Edits to a nanobody modelled against 5-hydroxyisourate hydrolase

Target, 5-hydroxyisourate hydrolase from Actinocorallia: MSITIKVVDTVQGRPARDIPARLDAYDGTTWGPVGEDVTDAAGRIAFDAPGDGPFRARLGVGQYFRSAFPEVQVIFDPAAGRSLHVHIAPHAYSAAVVAE

Starting nanobody, numbered sequentially along the chain: QVQLVESGGGSVQAGGSLRLSCVASGDTSSIFNMGWFRQAPGKEREGVAALNTRNGYTYYADSVKGRFTVSLDNAKNTVYLQMNSLKPEDTALYYCAASSRILFYGEFFTDYDYWGQGTQVTVSA

Here is the predicted structure of the unmutated complex.
């Protein structure tokens, strides 16, 4: 299935480009790699992921700016939505799973 | 395949400076991280400095922070290590390394696929 991650810099109110990201899929026993890349100019990455999840997104927020979170990890269920929206600031973040 | 060739090693007195170079050749478009490692006689090889080639992020071992600077010239496929305020304990064989993986917190000195031959740095008291 297609999994999309979007990262937004809430300090500047714009897409967070060049955020390193890794996606893993759970197979019922262990986490396996799906792929890795950096966010594009729109702050987006897409992966073609096997199975029905759950998935784990690993985001290198500390490489984008100085952050209290050198990285952010989010485990999510694709049944609730296949788009993960992450909003980042130096001392806070939020994550939402969005349908479509 | 990626090949890495270091240069710039030598002998210097404590407090001196050296600049190491590492030229990458081959399929360099697949490289996401480059770094410098060192191994002193009788010691384990340790990470010194690392750089993400896509976003320019740098990470340093605590022992060299503030004294060493890693940088990349993408046009020349060359990574540099500027070493200032050198101490006798910096004496080691210095290796350039490259990774085809994006490295995250706690991984900056692991999972390197390609290695150079090493260049000797000797710092006398």

All structures and binding outcomes described here were predicted, and none was measured.

1. Tyrosine in place of Phe108, in the binder's CDR3, left the design about as likely to bind, by the model, as the starting sequence. Both rings only grazed target Gln63, so the added hydroxyl seemed to matter little. The starting sequence remained the reference.

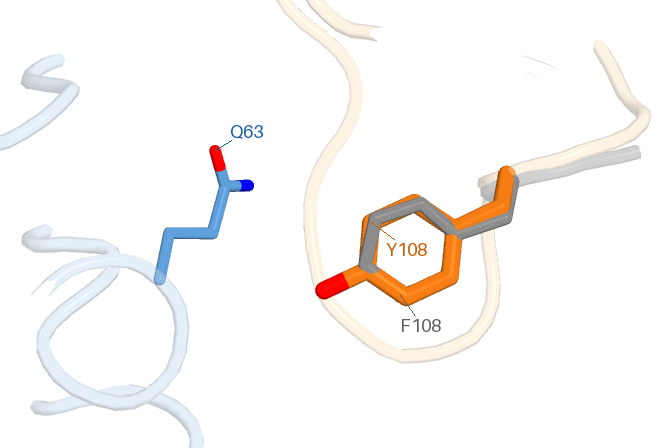
Tyrosine in place of Phe108 near Gln63, with the old side chain gray, the new one orange and target residues blue. Each close-up shows one of several predicted models, with close polar atoms joined by dashes; some don't hold up in repeat predictions, and the text doesn't count them.

2. Serine in place of Phe104 and arginine in place of Tyr105, both in CDR3, made predicted binding far less likely. Phe104 had lain against target Pro20, Ala21, Arg22 and Arg58 through Gly60, and Tyr105 against target Pro70. The design could not be placed reliably on the target. Removing both rings may have cost needed nonpolar surface, but the edits were not separated, and neither was kept.

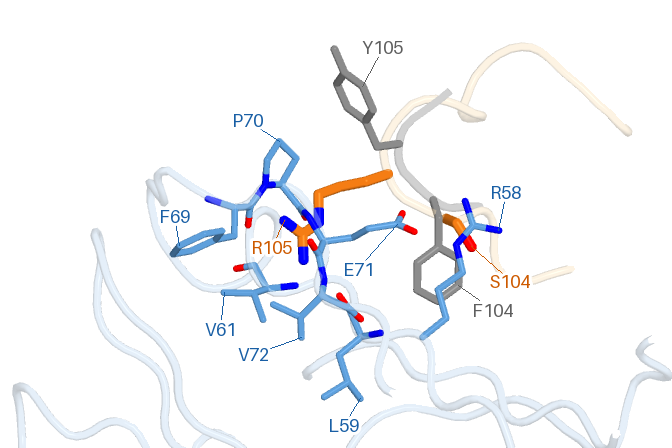
Ser104 and Arg105 superimposed on the reference pose, with target Arg58, Leu59, Pro70 and Glu71.

3. With isoleucine in place of Arg101, in CDR3, the design was less likely to bind, by the model. The arginine had only brushed target Glu36, yet its replacement left the pose uncertain. Lost attraction to that acidic residue was a possible cause, though so light a contact explained little. Arg101 stayed.

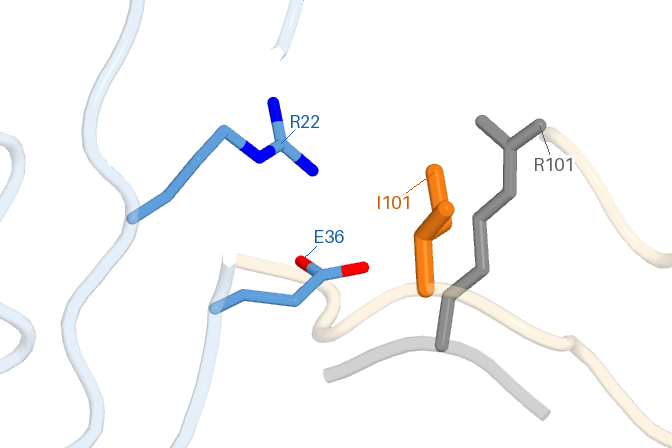
Isoleucine in place of Arg101, with target Arg22 and Glu36.

4. Leucine in place of Phe104 made binding more likely, by the model. Leucine kept the contacts with target Pro20, Arg22 and Arg58 but gave up Ala21, Leu59 and Gly60. The binder's Tyr105 meanwhile gained packing and a backbone hydrogen bond with target Glu71. A smaller hydrophobic side chain may have let CDR3 settle better against these strands. This design became the reference.

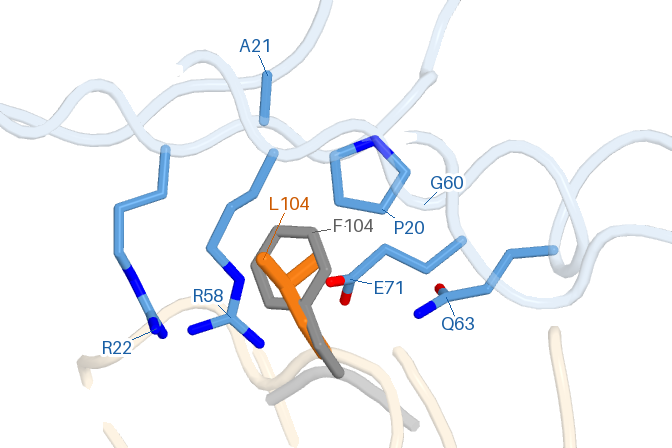
Leucine in place of Phe104, among target Pro20, Arg22, Arg58 and Glu71.

5. Threonine in place of Asn55, in CDR2, gave a design far more likely to bind, by the model. Asparagine had hydrogen-bonded to target Gln63 and the backbone of target Asp18. Threonine packed against both and bonded to the Gln63 backbone. The binder's Phe32, Arg54 and Tyr57 also gained contact with target Val38, Asp18 and Gly62, respectively, suggesting that the compact side chain allowed a closer fit. Thr55 joined Leu104 in the reference.

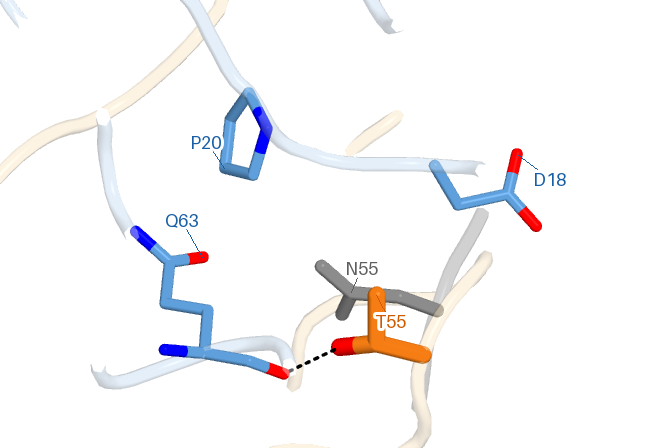
Threonine in place of Asn55, with target Asp18, Pro20 and Gln63.

6. Methionine in place of Phe108 left the design far less likely to bind, by the model. In the reference, the ring now rested against target Gln63, which methionine scarcely reached. The binder's Leu104 gained target Glu71, but its Asn52 lost a hydrogen bond to Gln63, and its Phe32 and Arg54 lost their packing. The ring may have steadied the wider interface, and it was retained.

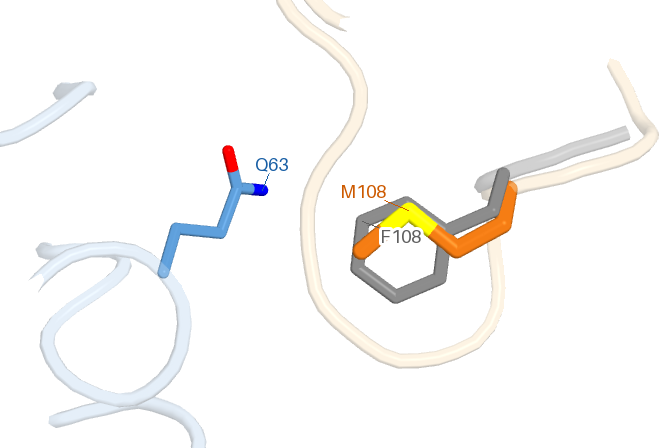
Methionine in place of Phe108, beside target Gln63.

7. Isoleucine in place of Tyr57 (CDR2) and threonine in place of Ser100 (CDR3) sharply lowered the modelled likelihood of binding. Position 57 kept target Gln63 but traded Gly62 for Phe65, while position 100 lost its faint contact with target Glu36. The binder's Glu107 lost its salt bridge to target Arg58, and its Thr55 and Arg101 no longer packed against target Asp18 and Glu36. Either edit could have been responsible, and both were dropped.

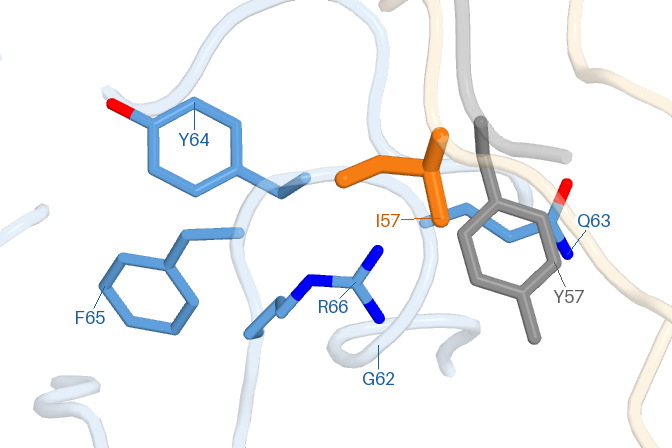
Isoleucine in place of Tyr57, with target Gly62, Gln63 and Phe65.

8. Tyrosine in place of Asn52 and phenylalanine in place of Tyr57, both in CDR2, produced a design more likely to bind, by the model. Asn52 had hydrogen-bonded to target Gln63. The longer tyrosine packed against target Pro20 and Gln63 and bonded to the Asp18 backbone, while Phe57 preserved the contacts with target Gly62 and Gln63. Packing lapsed between binder Thr55 and target Asp18, and between binder Tyr105 and target Glu71. Neither edit could be credited alone, and both entered the reference.

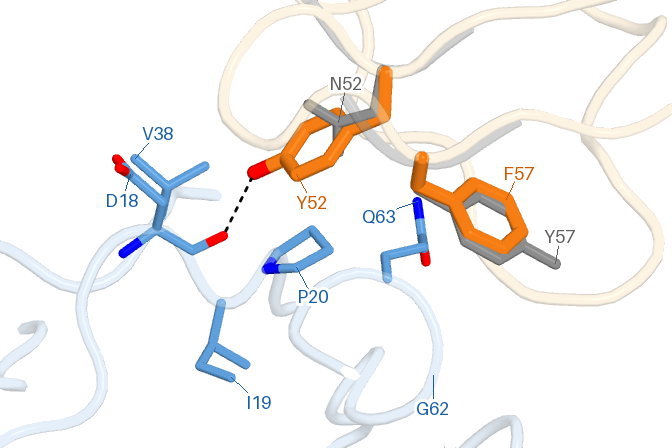
Tyrosine in place of Asn52 and phenylalanine in place of Tyr57, with target Asp18, Pro20, Gly62 and Gln63.

9. Methionine in place of Phe108, on the updated reference, was less likely to bind, by the model. Packing against target Gln63 again dwindled to a graze, this time without losses elsewhere. A flexible chain seemed a poor substitute for the flat ring, and Phe108 stayed.

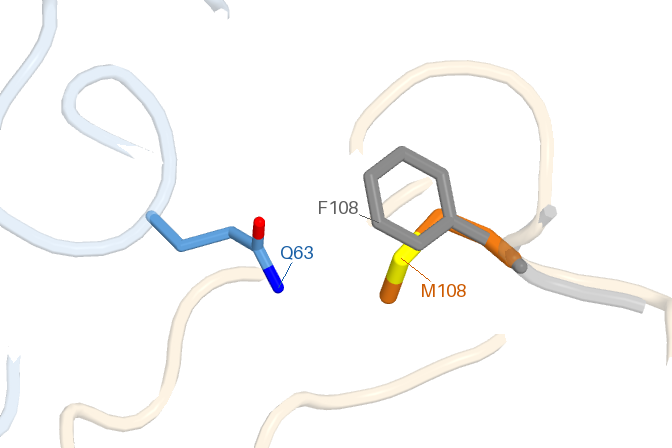
Methionine in place of Phe108, near target Gln63.

10. Phenylalanine in place of Ile102 and tryptophan in place of Tyr105, both in CDR3, made binding far less likely, by the model. Isoleucine had packed against target Pro20, Glu36 and Asp37, with backbone hydrogen bonds to Arg22 and Glu36. Phenylalanine extended the packing to target Ala21, Arg22 and Val38 but lost the Glu36 bond, and binder Phe32 lost Val38. Trp105 kept target Pro70 and added a backbone bond to Glu71. Crowding by either larger side chain was plausible but unproven, and neither was kept.

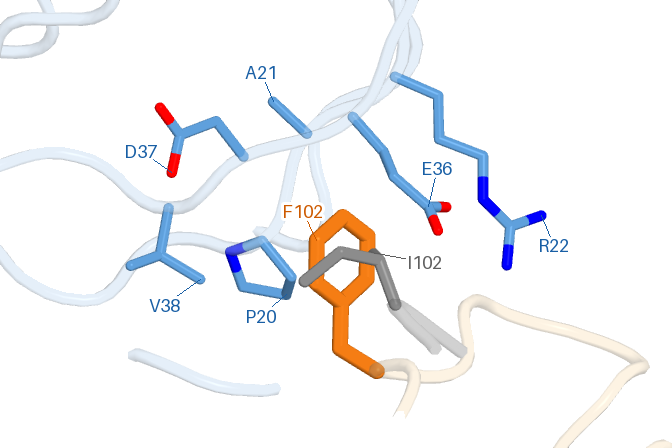
Phenylalanine in place of Ile102, with target Pro20, Arg22, Glu36 and Val38.

11. With leucine in place of Phe108, predicted binding became less likely. Leucine made only glancing contact with target Gln63, where the ring had packed, suggesting that hydrophobicity alone was insufficient. The reference was unchanged.

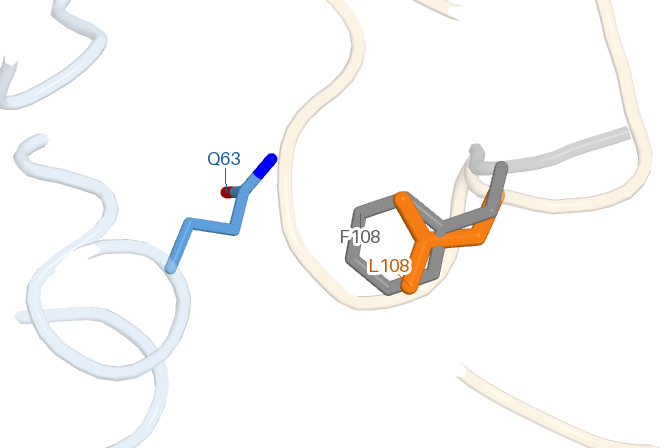
Leucine in place of Phe108, beside target Gln63.

12. Proline in place of Arg54 (CDR2) and phenylalanine in place of Leu104 gave a design less likely to bind, by the model. Proline still touched target Asp18 but could not form arginine's salt bridge. Phenylalanine regained target Ala21, Leu59 and Gly60, although design 4 had favored leucine without those contacts. Both edits may have contributed, and both were discarded.

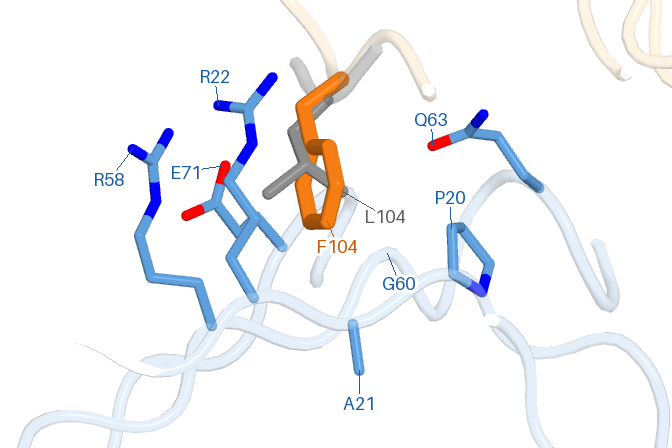
Phenylalanine in place of Leu104, among target Pro20, Ala21, Arg22, Arg58 and Gly60.

13. Histidine in place of Tyr105 left the modelled likelihood of binding about the same. Either ring packed against Pro70 in a target loop, so a smaller, polar ring apparently sufficed. The reference kept tyrosine.

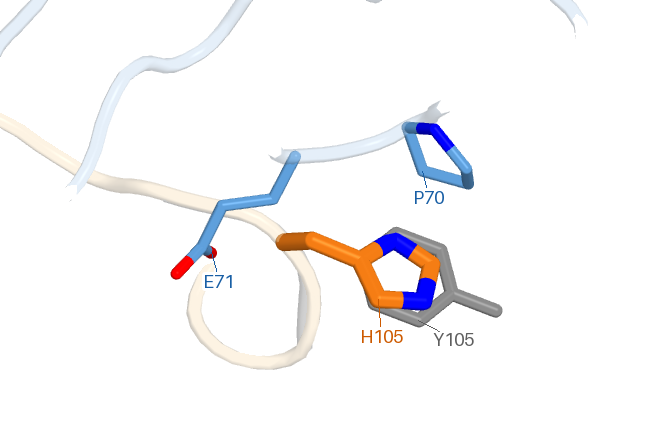
Histidine in place of Tyr105, with target Pro70 and Glu71.

14. Methionine in place of Thr55 and arginine in place of Ile102 yielded a design far less likely to bind, by the model. Thr55 had bonded to the backbone of target Gln63, and Ile102 had nestled against target Pro20, Glu36 and Asp37. No dependable pose emerged. Longer side chains may not have fitted these sites, even with acidic residues near the arginine, but the effects could not be separated. Neither edit was carried forward.

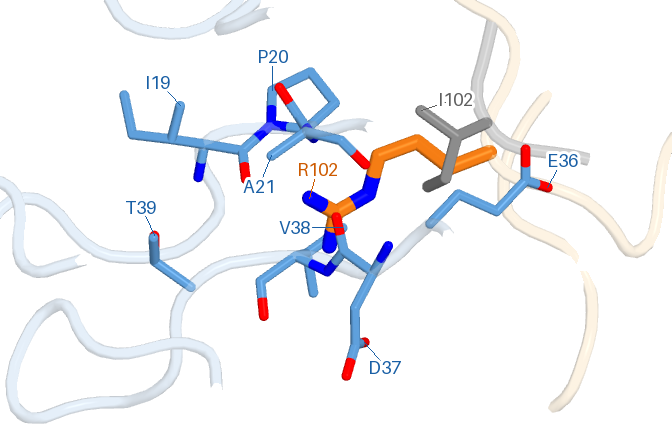
Arginine in place of Ile102, superimposed on the reference pose, with target Pro20, Glu36, Asp37 and Val38.

15. Isoleucine in place of Phe108 made binding far less likely, by the model. Like methionine and leucine, it hardly touched target Gln63. Binder Phe57 gained target Phe65 and Arg66, and binder Tyr59 gained Gln63, perhaps reflecting a shifted fit without the ring. Phe108 was retained.

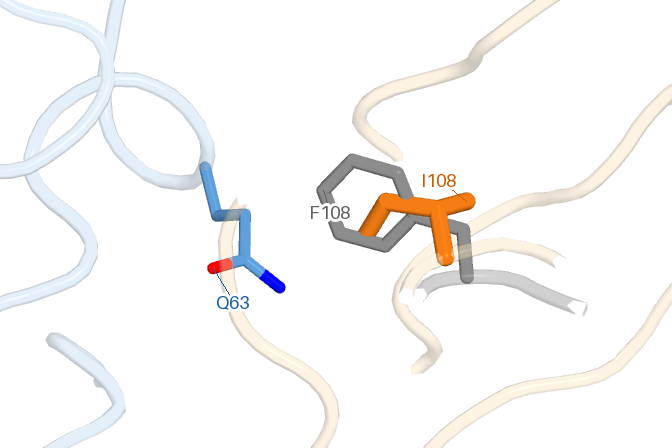
Isoleucine in place of Phe108, near target Gln63.

16. With leucine in place of Phe57, the design was less likely to bind, by the model. Leucine kept target Gln63 and reached Tyr64 and Phe65 but lost Gly62, as isoleucine had in design 7. Binder Tyr105 regained packing with target Glu71. A flat ring probably suited the exposed backbone at glycine better than a branched chain did, and Phe57 stayed.

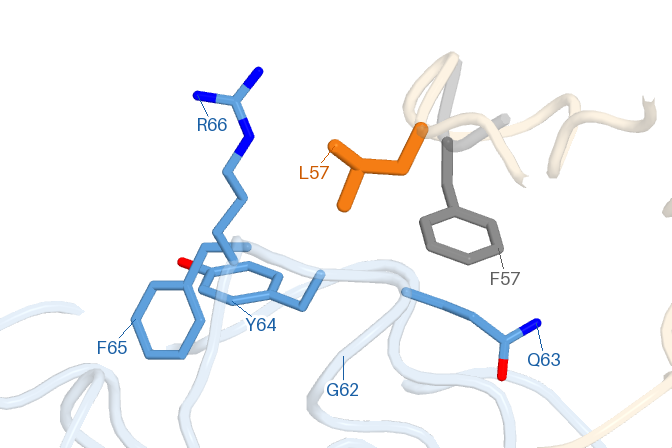
Leucine in place of Phe57, with target Gly62 through Phe65.

Design 8, carrying Tyr52, Thr55, Phe57 and Leu104, was the best overall. It had a confidently predicted interface and was far more likely to bind, by the model, than the starting nanobody.

Final sequence: QVQLVESGGGSVQAGGSLRLSCVASGDTSSIFNMGWFRQAPGKEREGVAALYTRTGFTYYADSVKGRFTVSLDNAKNTVYLQMNSLKPEDTALYYCAASSRILLYGEFFTDYDYWGQGTQVTVSA

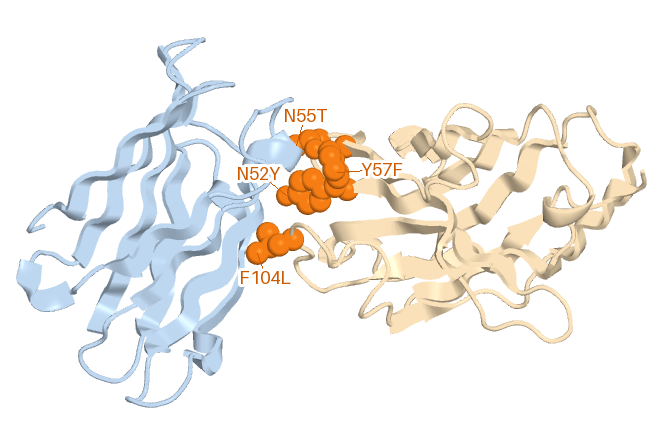
The final complex, with the target pale blue, the binder pale orange and side chains differing from the start as orange spheres.

Around the target's helical Gly62 and Gln63, the predictions favored aromatic rings at binder positions 57 and 108 and a compact threonine at 55. Tyr52, introduced together with Phe57, spanned target Asp18, Pro20 and Gln63, and the backbone of binder Leu103 also bonded to Gln63.

On the target strands, the favored design used mid-sized hydrophobic side chains, Ile102 and Leu104, around target Pro20, with binder Phe32 against Val38. At the neighboring loop, tyrosine or histidine at binder position 105 covered target Pro70. Salt bridges joined binder Arg54 to target Asp18, Arg101 to target Glu36, and the unedited Glu107 to target Arg22 and Arg58.

The predictions disfavored aliphatic replacements at 57, 101 and 108, and phenylalanine relative to leucine at 104. Larger residues at 55 and 102, and proline at 54, fared poorly but were tried only alongside other edits. Additional contacts alone did not reliably improve predicted binding.